Mutating a minibinder against a peptidase M23 domain

The target is a peptidase M23 domain-containing protein from Pseudomonadota.

Target sequence: MPAAVSAKGWRWPAQGQLIGRFVAGDPKRQGIDIAGNAGQPVLAAADGVVVYSGAGLVGYGELIIVKHSDEWLSAYAHNRRRLVGEGAQVKAGQQIAELGRTGTSRDMLHFEVRRNGKPVDPLQVLPPP

Starting binder sequence: MKLSELFENAEEIIKILEKNPNLISMDEDTLADIIFFQLPINDDEYYEALKAFLREFKKEKKQ

The predicted pose of the binder on its target:
Amino acid sequence: MPAAVSAKGWRWPAQGQLIGRFVAGDPKRQGIDIAGNAGQPVLAAADGVVVYSGAGLVGYGELIIVKHSDEWLSAYAHNRRRLVGEGAQVKAGQQIAELGRTGTSRDMLHFEVRRNGKPVDPLQVLPPP
Amino acid sequence: MKLSELFENAEEIIKILEKNPNLISMDEDTLADIIFFQLPINDDEYYEALKAFLREFKKEKKQ
Repeated sequence: MPAAVSAKGWRWPAQGQLIGRFVAGDPKRQGIDIAGNAGQPVLAAADGVVVYSGAGLVGYGELIIVKHSDEWLSAYAHNRRRLVGEGAQVKAGQQIAELGRTGTSRDMLHFEVRRNGKPVDPLQVLPPP
Repeated sequence: MKLSELFENAEEIIKILEKNPNLISMDEDTLADIIFFQLPINDDEYYEALKAFLREFKKEKKQ
């Protein structure tokens, strides 16, 4: 069942092995972790506007948050370099950062999706692997 | 002040706002969503309370 983009227009934000999964109710497991290489492209998973681009949230390192609608947000953590600033409009598949390990112990992307402010399993909106 | 007494994480929220000075200009829905990344309160009651707290905090800061 190959799909680069889900029915809702979401796509995977990075290529790599899934090394961490969402666990409902676990504050340490609020998204997925995708192993990668330093400098690897991190892509916006859906169209939206960057509402946060900085390193001022503890535990996330260099972080981008994209607002896709009143309902949906996504977050892209541990980047080595952010390529977009607050206010930037982004399209699904657009490179927004370079993968890194800021705020964590290995090169990886930590990716979260929020629906109406609540963390949800990103695998529920991303296309099948 | 009143909402800050109702919210155990008030000091942490203030620290987040101080570290990220551009956030205070955002609407409270977006601001609350961003804060929840660091303070993962997985509860509808807390989400709505956080938004109410942020409204009151922004009003108090204007003094």

All structures and binding effects described here are predicted by computation, and none is measured in a laboratory.

Design 1. We begin with Q38R, in helix 3 of the binder. Gln38 lies against the target's Leu57 and Val58 and hydrogen-bonds to the Val58 backbone. The design ranks worse than its parent, the best design so far, which here is the starting binder. Arg38 still touches Val58 but loses Leu57 and the hydrogen bond, while binder Lys19 settles against target Gly56. Arginine's long, donor-only side chain probably suits this stretch of backbone poorly.

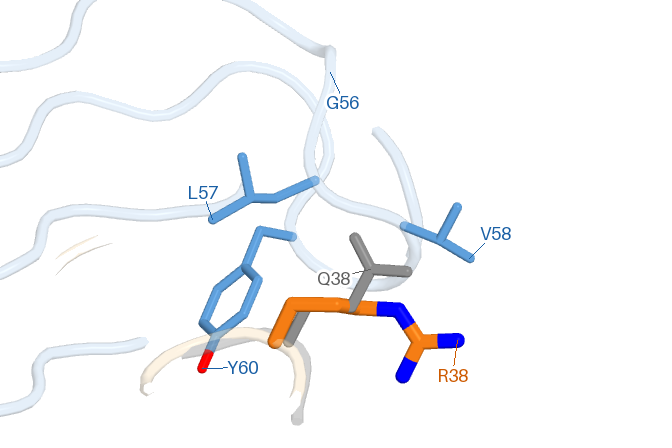
Q38R beside target Gly56, Leu57, Val58 and Tyr60, with the old side chain gray, the new one orange and target residues blue, as in all the close-ups. In every panel, a dashed line is a polar contact in that particular model; the text follows the consensus of the predictions, so the two can differ.

Design 2. D33N/I34V/F37M/Q38L also falls within helix 3. On the target, Asp33 touches Leu73, Ile34 covers Val51, Tyr52 and Ile65, and Gln38 bonds to Val58. Phe37 nestles among target Tyr60, Ile65, Ala75, Glu112 and Arg114. Predicted affinity is far lower, and the binder cannot be placed reliably. Reshaping so much of the hydrophobic face may be responsible, but no single mutation can be blamed.

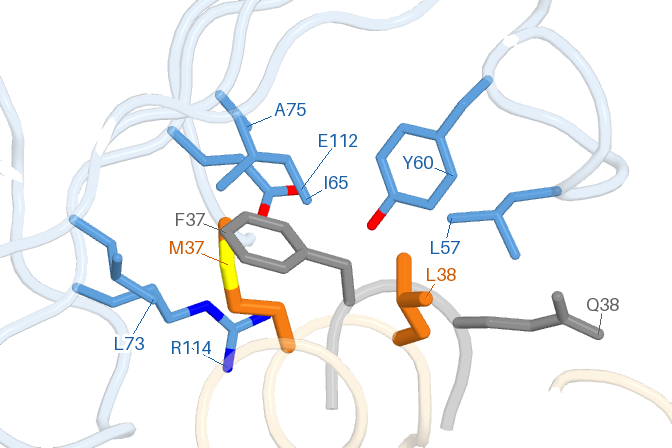
F37M and Q38L with target Leu57, Tyr60, Ile65, Leu73, Ala75, Glu112 and Arg114.

Design 3. Next is K19N/D33G/F36L/P40S. Binder Lys19 grazes target Gly56 and Val58, Asp33 meets Leu73, Phe36 brushes Arg114 and Gly117, and Pro40 rests on Gln30. This comes out far behind in the prediction, with no dependable binding geometry. Putting glycine in a helix and removing a loop proline could both loosen the binder.

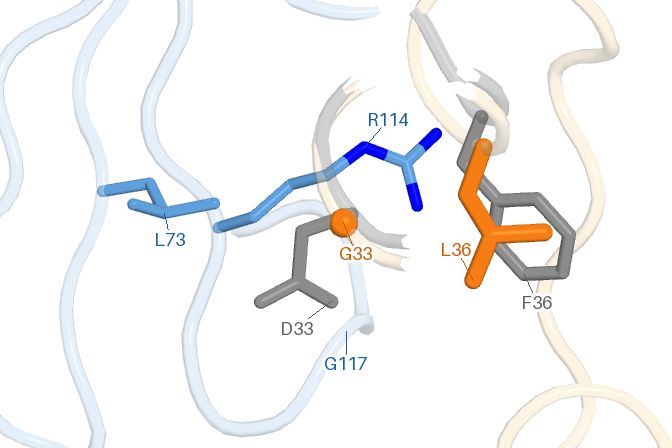
D33G and F36L near target Leu73, Arg114 and Gly117.

Design 4. D33K reverses the charge of the helix 3 aspartate that touches target Leu73. The design ranks far better and becomes the parent. Lys33 leaves Leu73, hydrogen-bonds to the backbone of target Asp70, and lies along Asn116 and Gly117. Lysine likely offers both the reach and the donor group to engage these loops, and its positive charge may suit the neighborhood of Asp70.

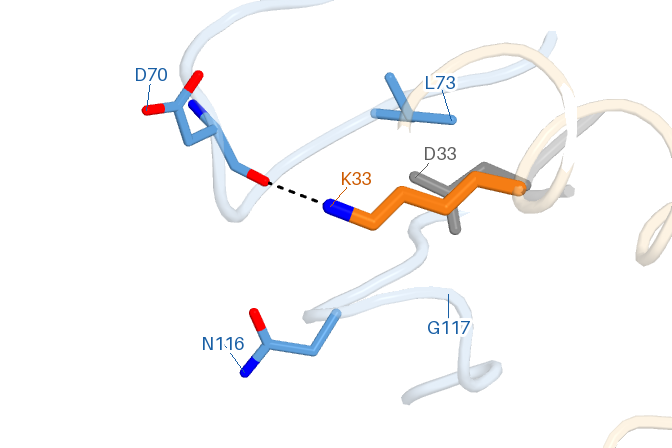
D33K among target Asp70, Leu73, Asn116 and Gly117.

Design 5. F36M replaces a helix 3 residue that, in the new parent, makes a backbone hydrogen bond with target Arg114. Predicted affinity is about the same, so the parent stays. Met36 keeps that bond and adds contact with target Gly117. The aromatic ring appears dispensable here.

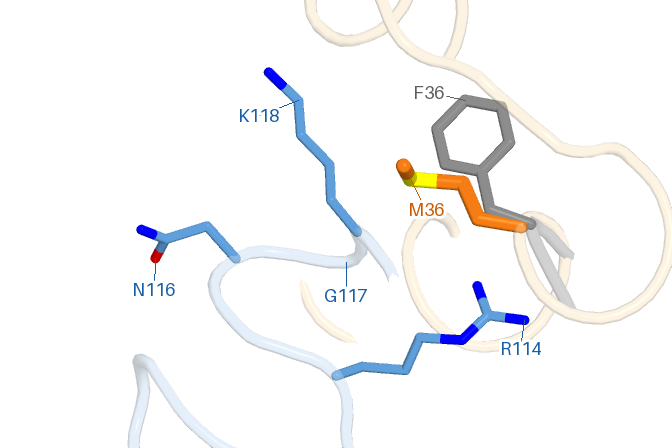
F36M next to target Arg114, Asn116, Gly117 and Lys118.

Design 6. Now consider M26L/F36M/Q38E/N42D. In the binder's loops, Met26 leans on target Val51 and Asn42 has no lasting partner, while Phe36 and Gln38 bond to target Arg114 and Val58 respectively. The combination comes out ahead in the prediction, and all its mutations pass into the new parent. Glu38 preserves the Val58 backbone bond, Met36 exchanges the Arg114 bond for contact with Gly117, Leu26 only skims Val51, and Asp42 just reaches target Lys118. Binder Ile34 loses target Tyr52. Added negative charge near Lys118 may help, but the contacts do not clearly explain the gain.

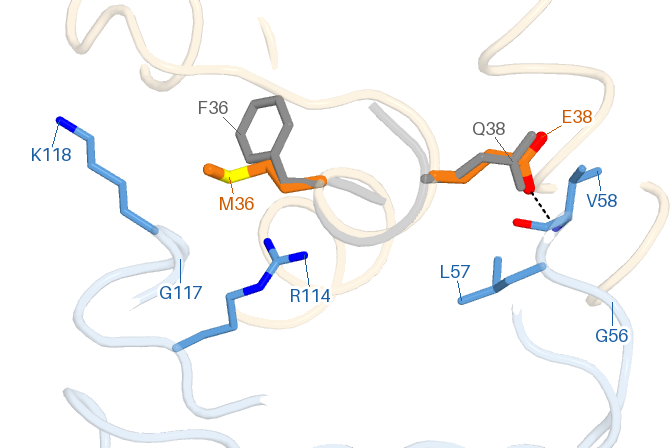
Q38E and F36M with target Gly56, Leu57, Val58, Arg114, Gly117 and Lys118.

Design 7. N20H takes us to the loop after the binder's first helix. Asn20 fits against target Tyr52 and Gly56, hydrogen-bonding to Tyr52 and to the Gly56 backbone. Predicted affinity is far lower. His20 keeps these contacts except for the Gly56 bond. Binder Asp27 gains a salt bridge with target Lys67 and Ile34 regains Tyr52, yet neither makes up the difference. A compact amide can probably satisfy both partners in a way the bulkier ring cannot.

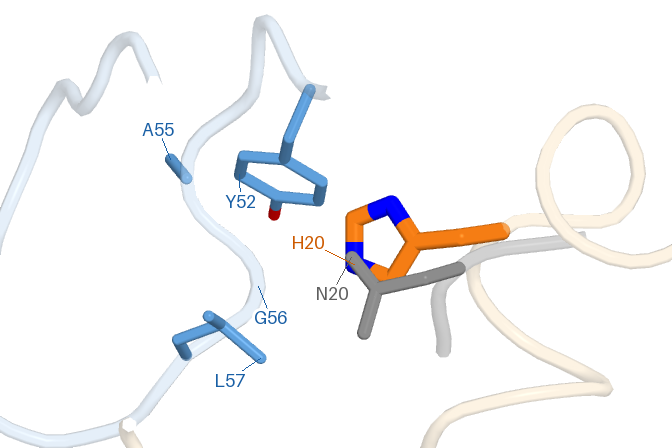
N20H beside target Tyr52, Ala55, Gly56 and Leu57.

Design 8. K19R alters a helix 1 lysine in glancing contact with target Gly56 and Val58. The design ranks level with the parent and is not kept. Arg19 does hydrogen-bond to the Gly56 backbone, but at the interface rim such a bond may only replace one with water.

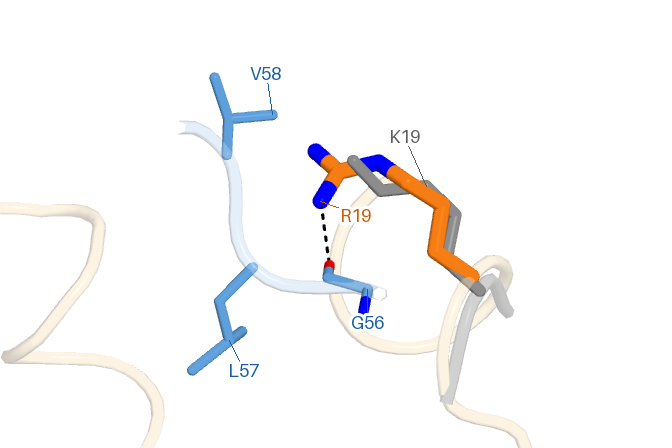
K19R near target Gly56, Leu57 and Val58.

Design 9. With S25K we change a helix 2 serine that makes no persistent contact with the target. The prediction hardly moves, and the parent stands. Lys25 finds no partner either, presumably because it faces solvent.

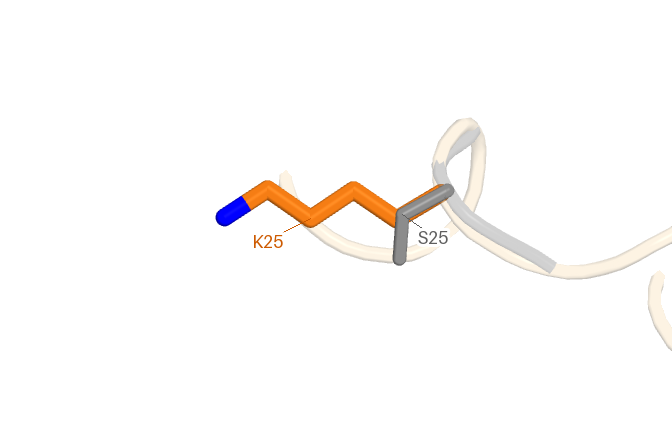
S25K, with no target residue close enough to draw.

Design 10. In K19H/K33Y/F37D/E38L, the rim residue Lys19 changes together with Lys33 and Glu38, which bond to the backbones of target Asp70 and Val58. So does Phe37, whose hydrophobic site in this parent includes target Leu73. The design ranks far worse, and its position on the target is uncertain. Burying aspartate there, near target Glu112, is a plausible cause, though the other mutations may contribute.

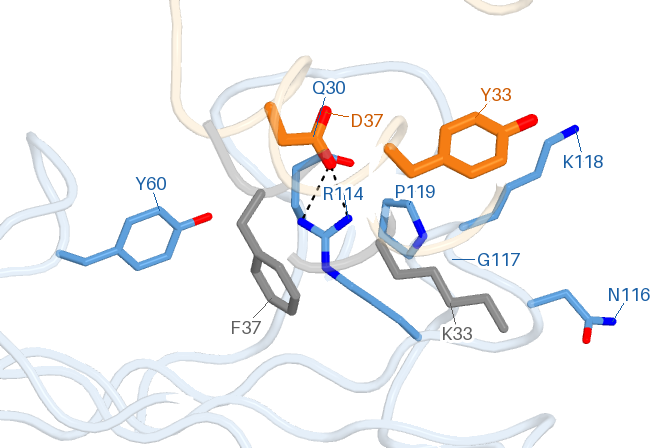
F37D and K33Y with target Gln30, Tyr60, Arg114, Asn116, Gly117, Lys118 and Pro119.

Design 11. K15A shortens a helix 1 lysine that sits clear of the target. Predicted affinity is essentially unchanged, and we keep the parent. Ala15 is also out of contact, so the interface seems not to need this charge.

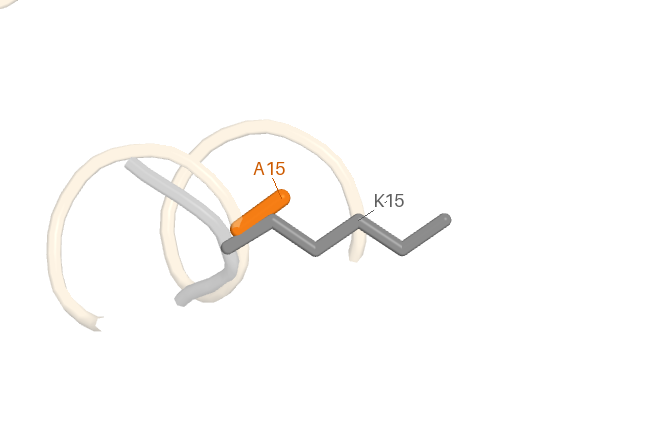
K15A, with no target residue within drawing range.

Design 12. L26I/D29E/I34M/E38D conserves each residue's chemical class. Leu26 and Asp29 lightly touch target Val51 and Asp70 respectively, Ile34 sits on Val51 and Ile65, and Glu38 bonds to Val58. It comes out far behind in the prediction, without a trustworthy placement. Shape may matter as much as class, since aspartate has less reach than glutamate and methionine lacks isoleucine's branching, but these effects are not separated.

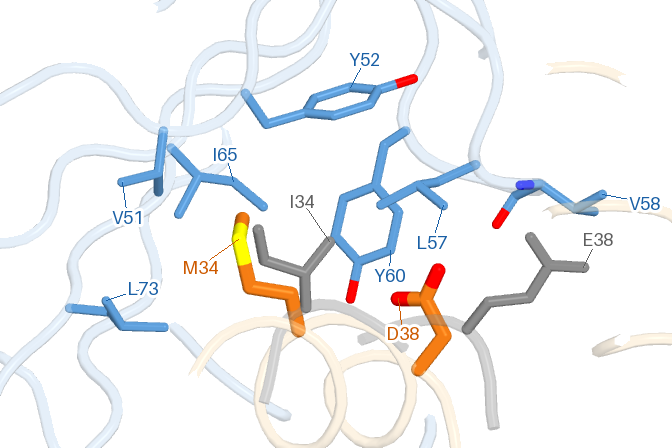
I34M and E38D, laid onto the earlier design's pose, with target Val51, Tyr52, Leu57, Val58, Tyr60, Ile65 and Leu73.

Design 13. We turn to K19Q/N22S/D29R/T30N. Lys19, Asn22 and Asp29 make marginal contacts, around target Gly56, Glu86 and Asp70 respectively. Thr30, in helix 3, rests against target Val51 and hydrogen-bonds to Lys67. Predicted affinity is far lower. Ser22 gains a hydrogen bond to Glu86, Gln19 still grazes Gly56, and Arg29 has no stable partner. Asn30 touches Lys67 but loses both the bond and Val51. That makes T30N the leading suspect, as threonine supplies a methyl and a hydroxyl together.

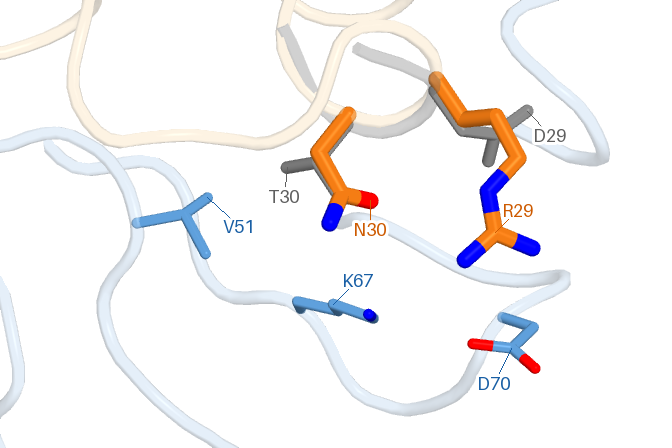
T30N and D29R near target Val51, Lys67 and Asp70.

Design 14. K33L/F37Q/E38W/D44W replaces Lys33 and Glu38, with their bonds to the target backbone, and the enclosed Phe37. It also replaces helix 4's Asp44, which forms a salt bridge with target Lys118. This design ranks far worse, and no clear binding mode emerges. It probably inverts what the surface prefers, putting hydrophobic groups at polar sites and an amide in the hydrophobic one.

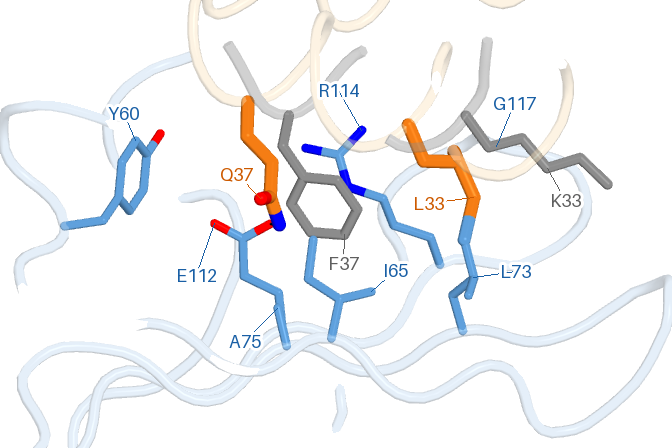
F37Q and K33L with target Tyr60, Ile65, Leu73, Ala75, Glu112, Arg114 and Gly117.

Design 15. K19N/T30N/D42S/D44A changes Lys19 at the rim, Thr30 between target Val51 and Lys67, and the aspartates facing target Lys118. In the prediction it falls far behind, with no reliable pose to inspect. T30N again accompanies a large drop, but removing the negative charge near Lys118 could matter as much.

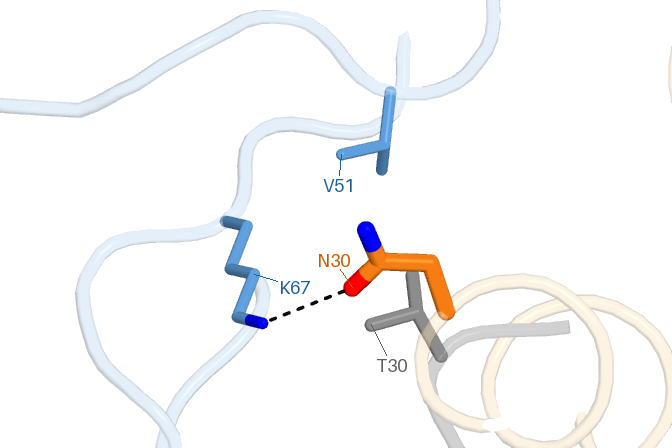
T30N beside target Val51 and Lys67.

Design 16. L23F enlarges the helix 2 leucine that lies against target Tyr52. The design ranks worse. Phe23 keeps Tyr52 and even reaches target Leu57, so lost contacts do not explain the result. The rigid ring may simply fit less comfortably.

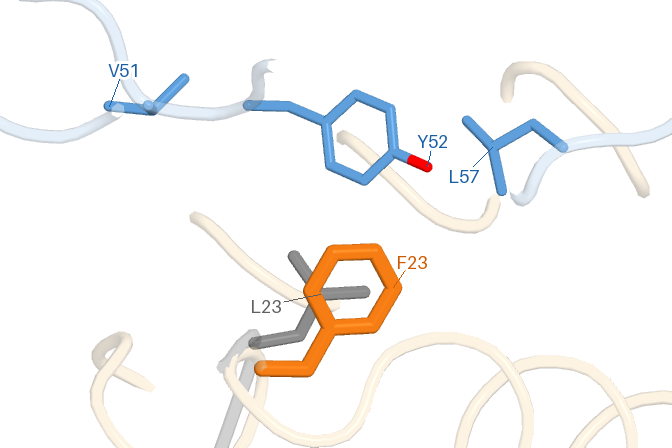
L23F with target Val51, Tyr52 and Leu57.

Design 17. K33S/F37M/F53L/R55K changes Lys33, bonded to target Asp70, and Phe37 in its hydrophobic site, plus two helix 4 residues away from the target. Predicted affinity is lower. Ser33 bonds to the target's Gly117 backbone instead. Met37 retains Tyr60, Ile65 and Arg114 on the target but trades Leu73, Ala75 and Glu112 for Leu57 and Leu63. Leu53 and Lys55 remain out of contact. Nearby contacts shift too, with binder Ile34 moving from target Val51 to Leu57 and Met36 leaving Gly117. Helix 3 seems to reseat less favorably, though we cannot say which mutation drives this.

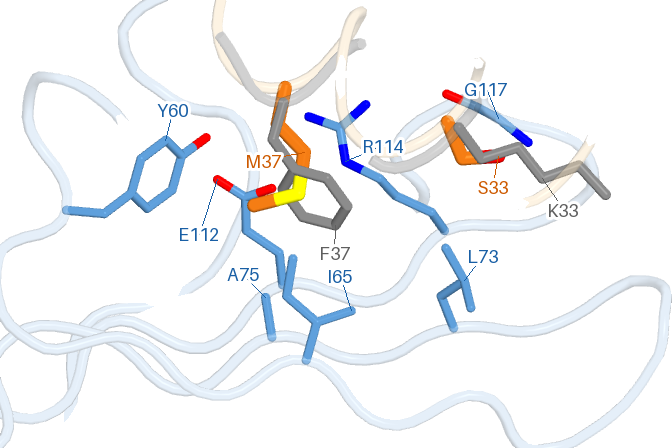
F37M and K33S among target Tyr60, Ile65, Leu73, Ala75, Glu112, Arg114 and Gly117.

Design 18. E38Q restores the original glutamine where Glu38 touches target Val58 and bonds to its backbone. The two versions rank about equally, and the parent is retained. Gln38 makes the same contacts, suggesting that length and a hydrogen-bond-accepting oxygen matter here more than charge.

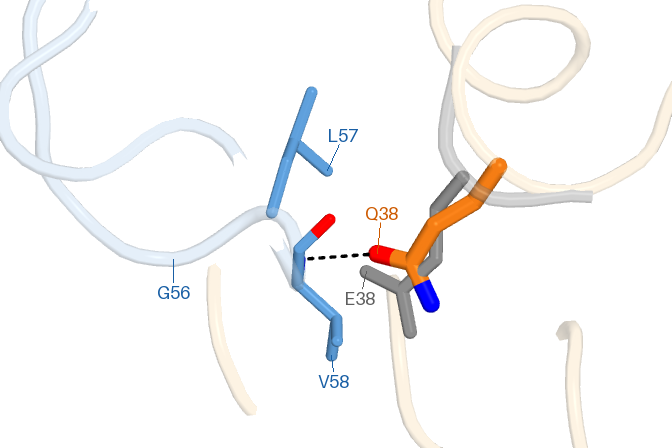
E38Q beside target Gly56, Leu57 and Val58.

The best design overall is design 6, carrying M26L/D33K/F36M/Q38E/N42D. It ranks far better than the starting binder, and its interface is predicted with confidence.

Final binder sequence: MKLSELFENAEEIIKILEKNPNLISLDEDTLAKIIMFELPIDDDEYYEALKAFLREFKKEKKQ

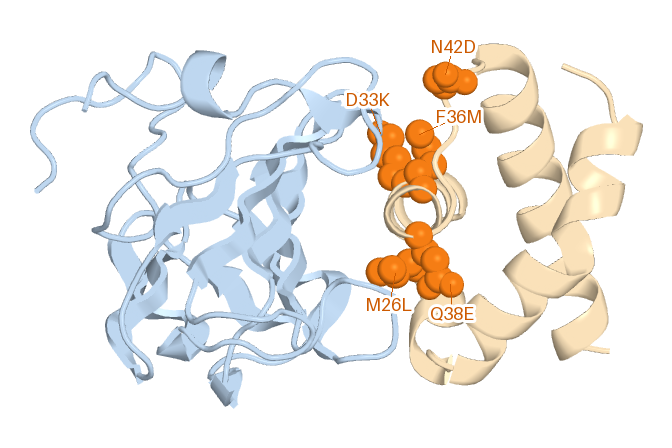
The whole final complex, with the target pale blue, the binder pale orange and side chains that differ from the start as orange spheres.

So what does this target want? The predictions favor a binder whose helix 3 lays hydrophobic side chains across the target's strands: Ile34 on Val51 and Ile65, and Phe37 among Tyr60, Ile65, Leu73, Ala75, Glu112 and Arg114. Binder Leu23 extends this face over target Tyr52, and Met36 rests on Gly117, though phenylalanine serves about as well at 36.

Around that core, they favor polar side chains that reach the target's loop backbones. The clearest cases are lysine at binder position 33 for Asp70, asparagine at 20 for Gly56 as well as Tyr52, and glutamate or glutamine at 38 for Val58. Binder Thr30 bridges target Val51 and Lys67, and Asp44 pairs with Lys118. Support for positions 30, 34, 37 and 44 is less direct, because they change only alongside others.

The predictions argue against aspartate at binder position 33, histidine at 20, phenylalanine at 23 and arginine at 38, and against replacing several core residues at once. Positions 15, 19 and 25 tolerate the single mutations tried, but an added contact does not by itself raise predicted affinity.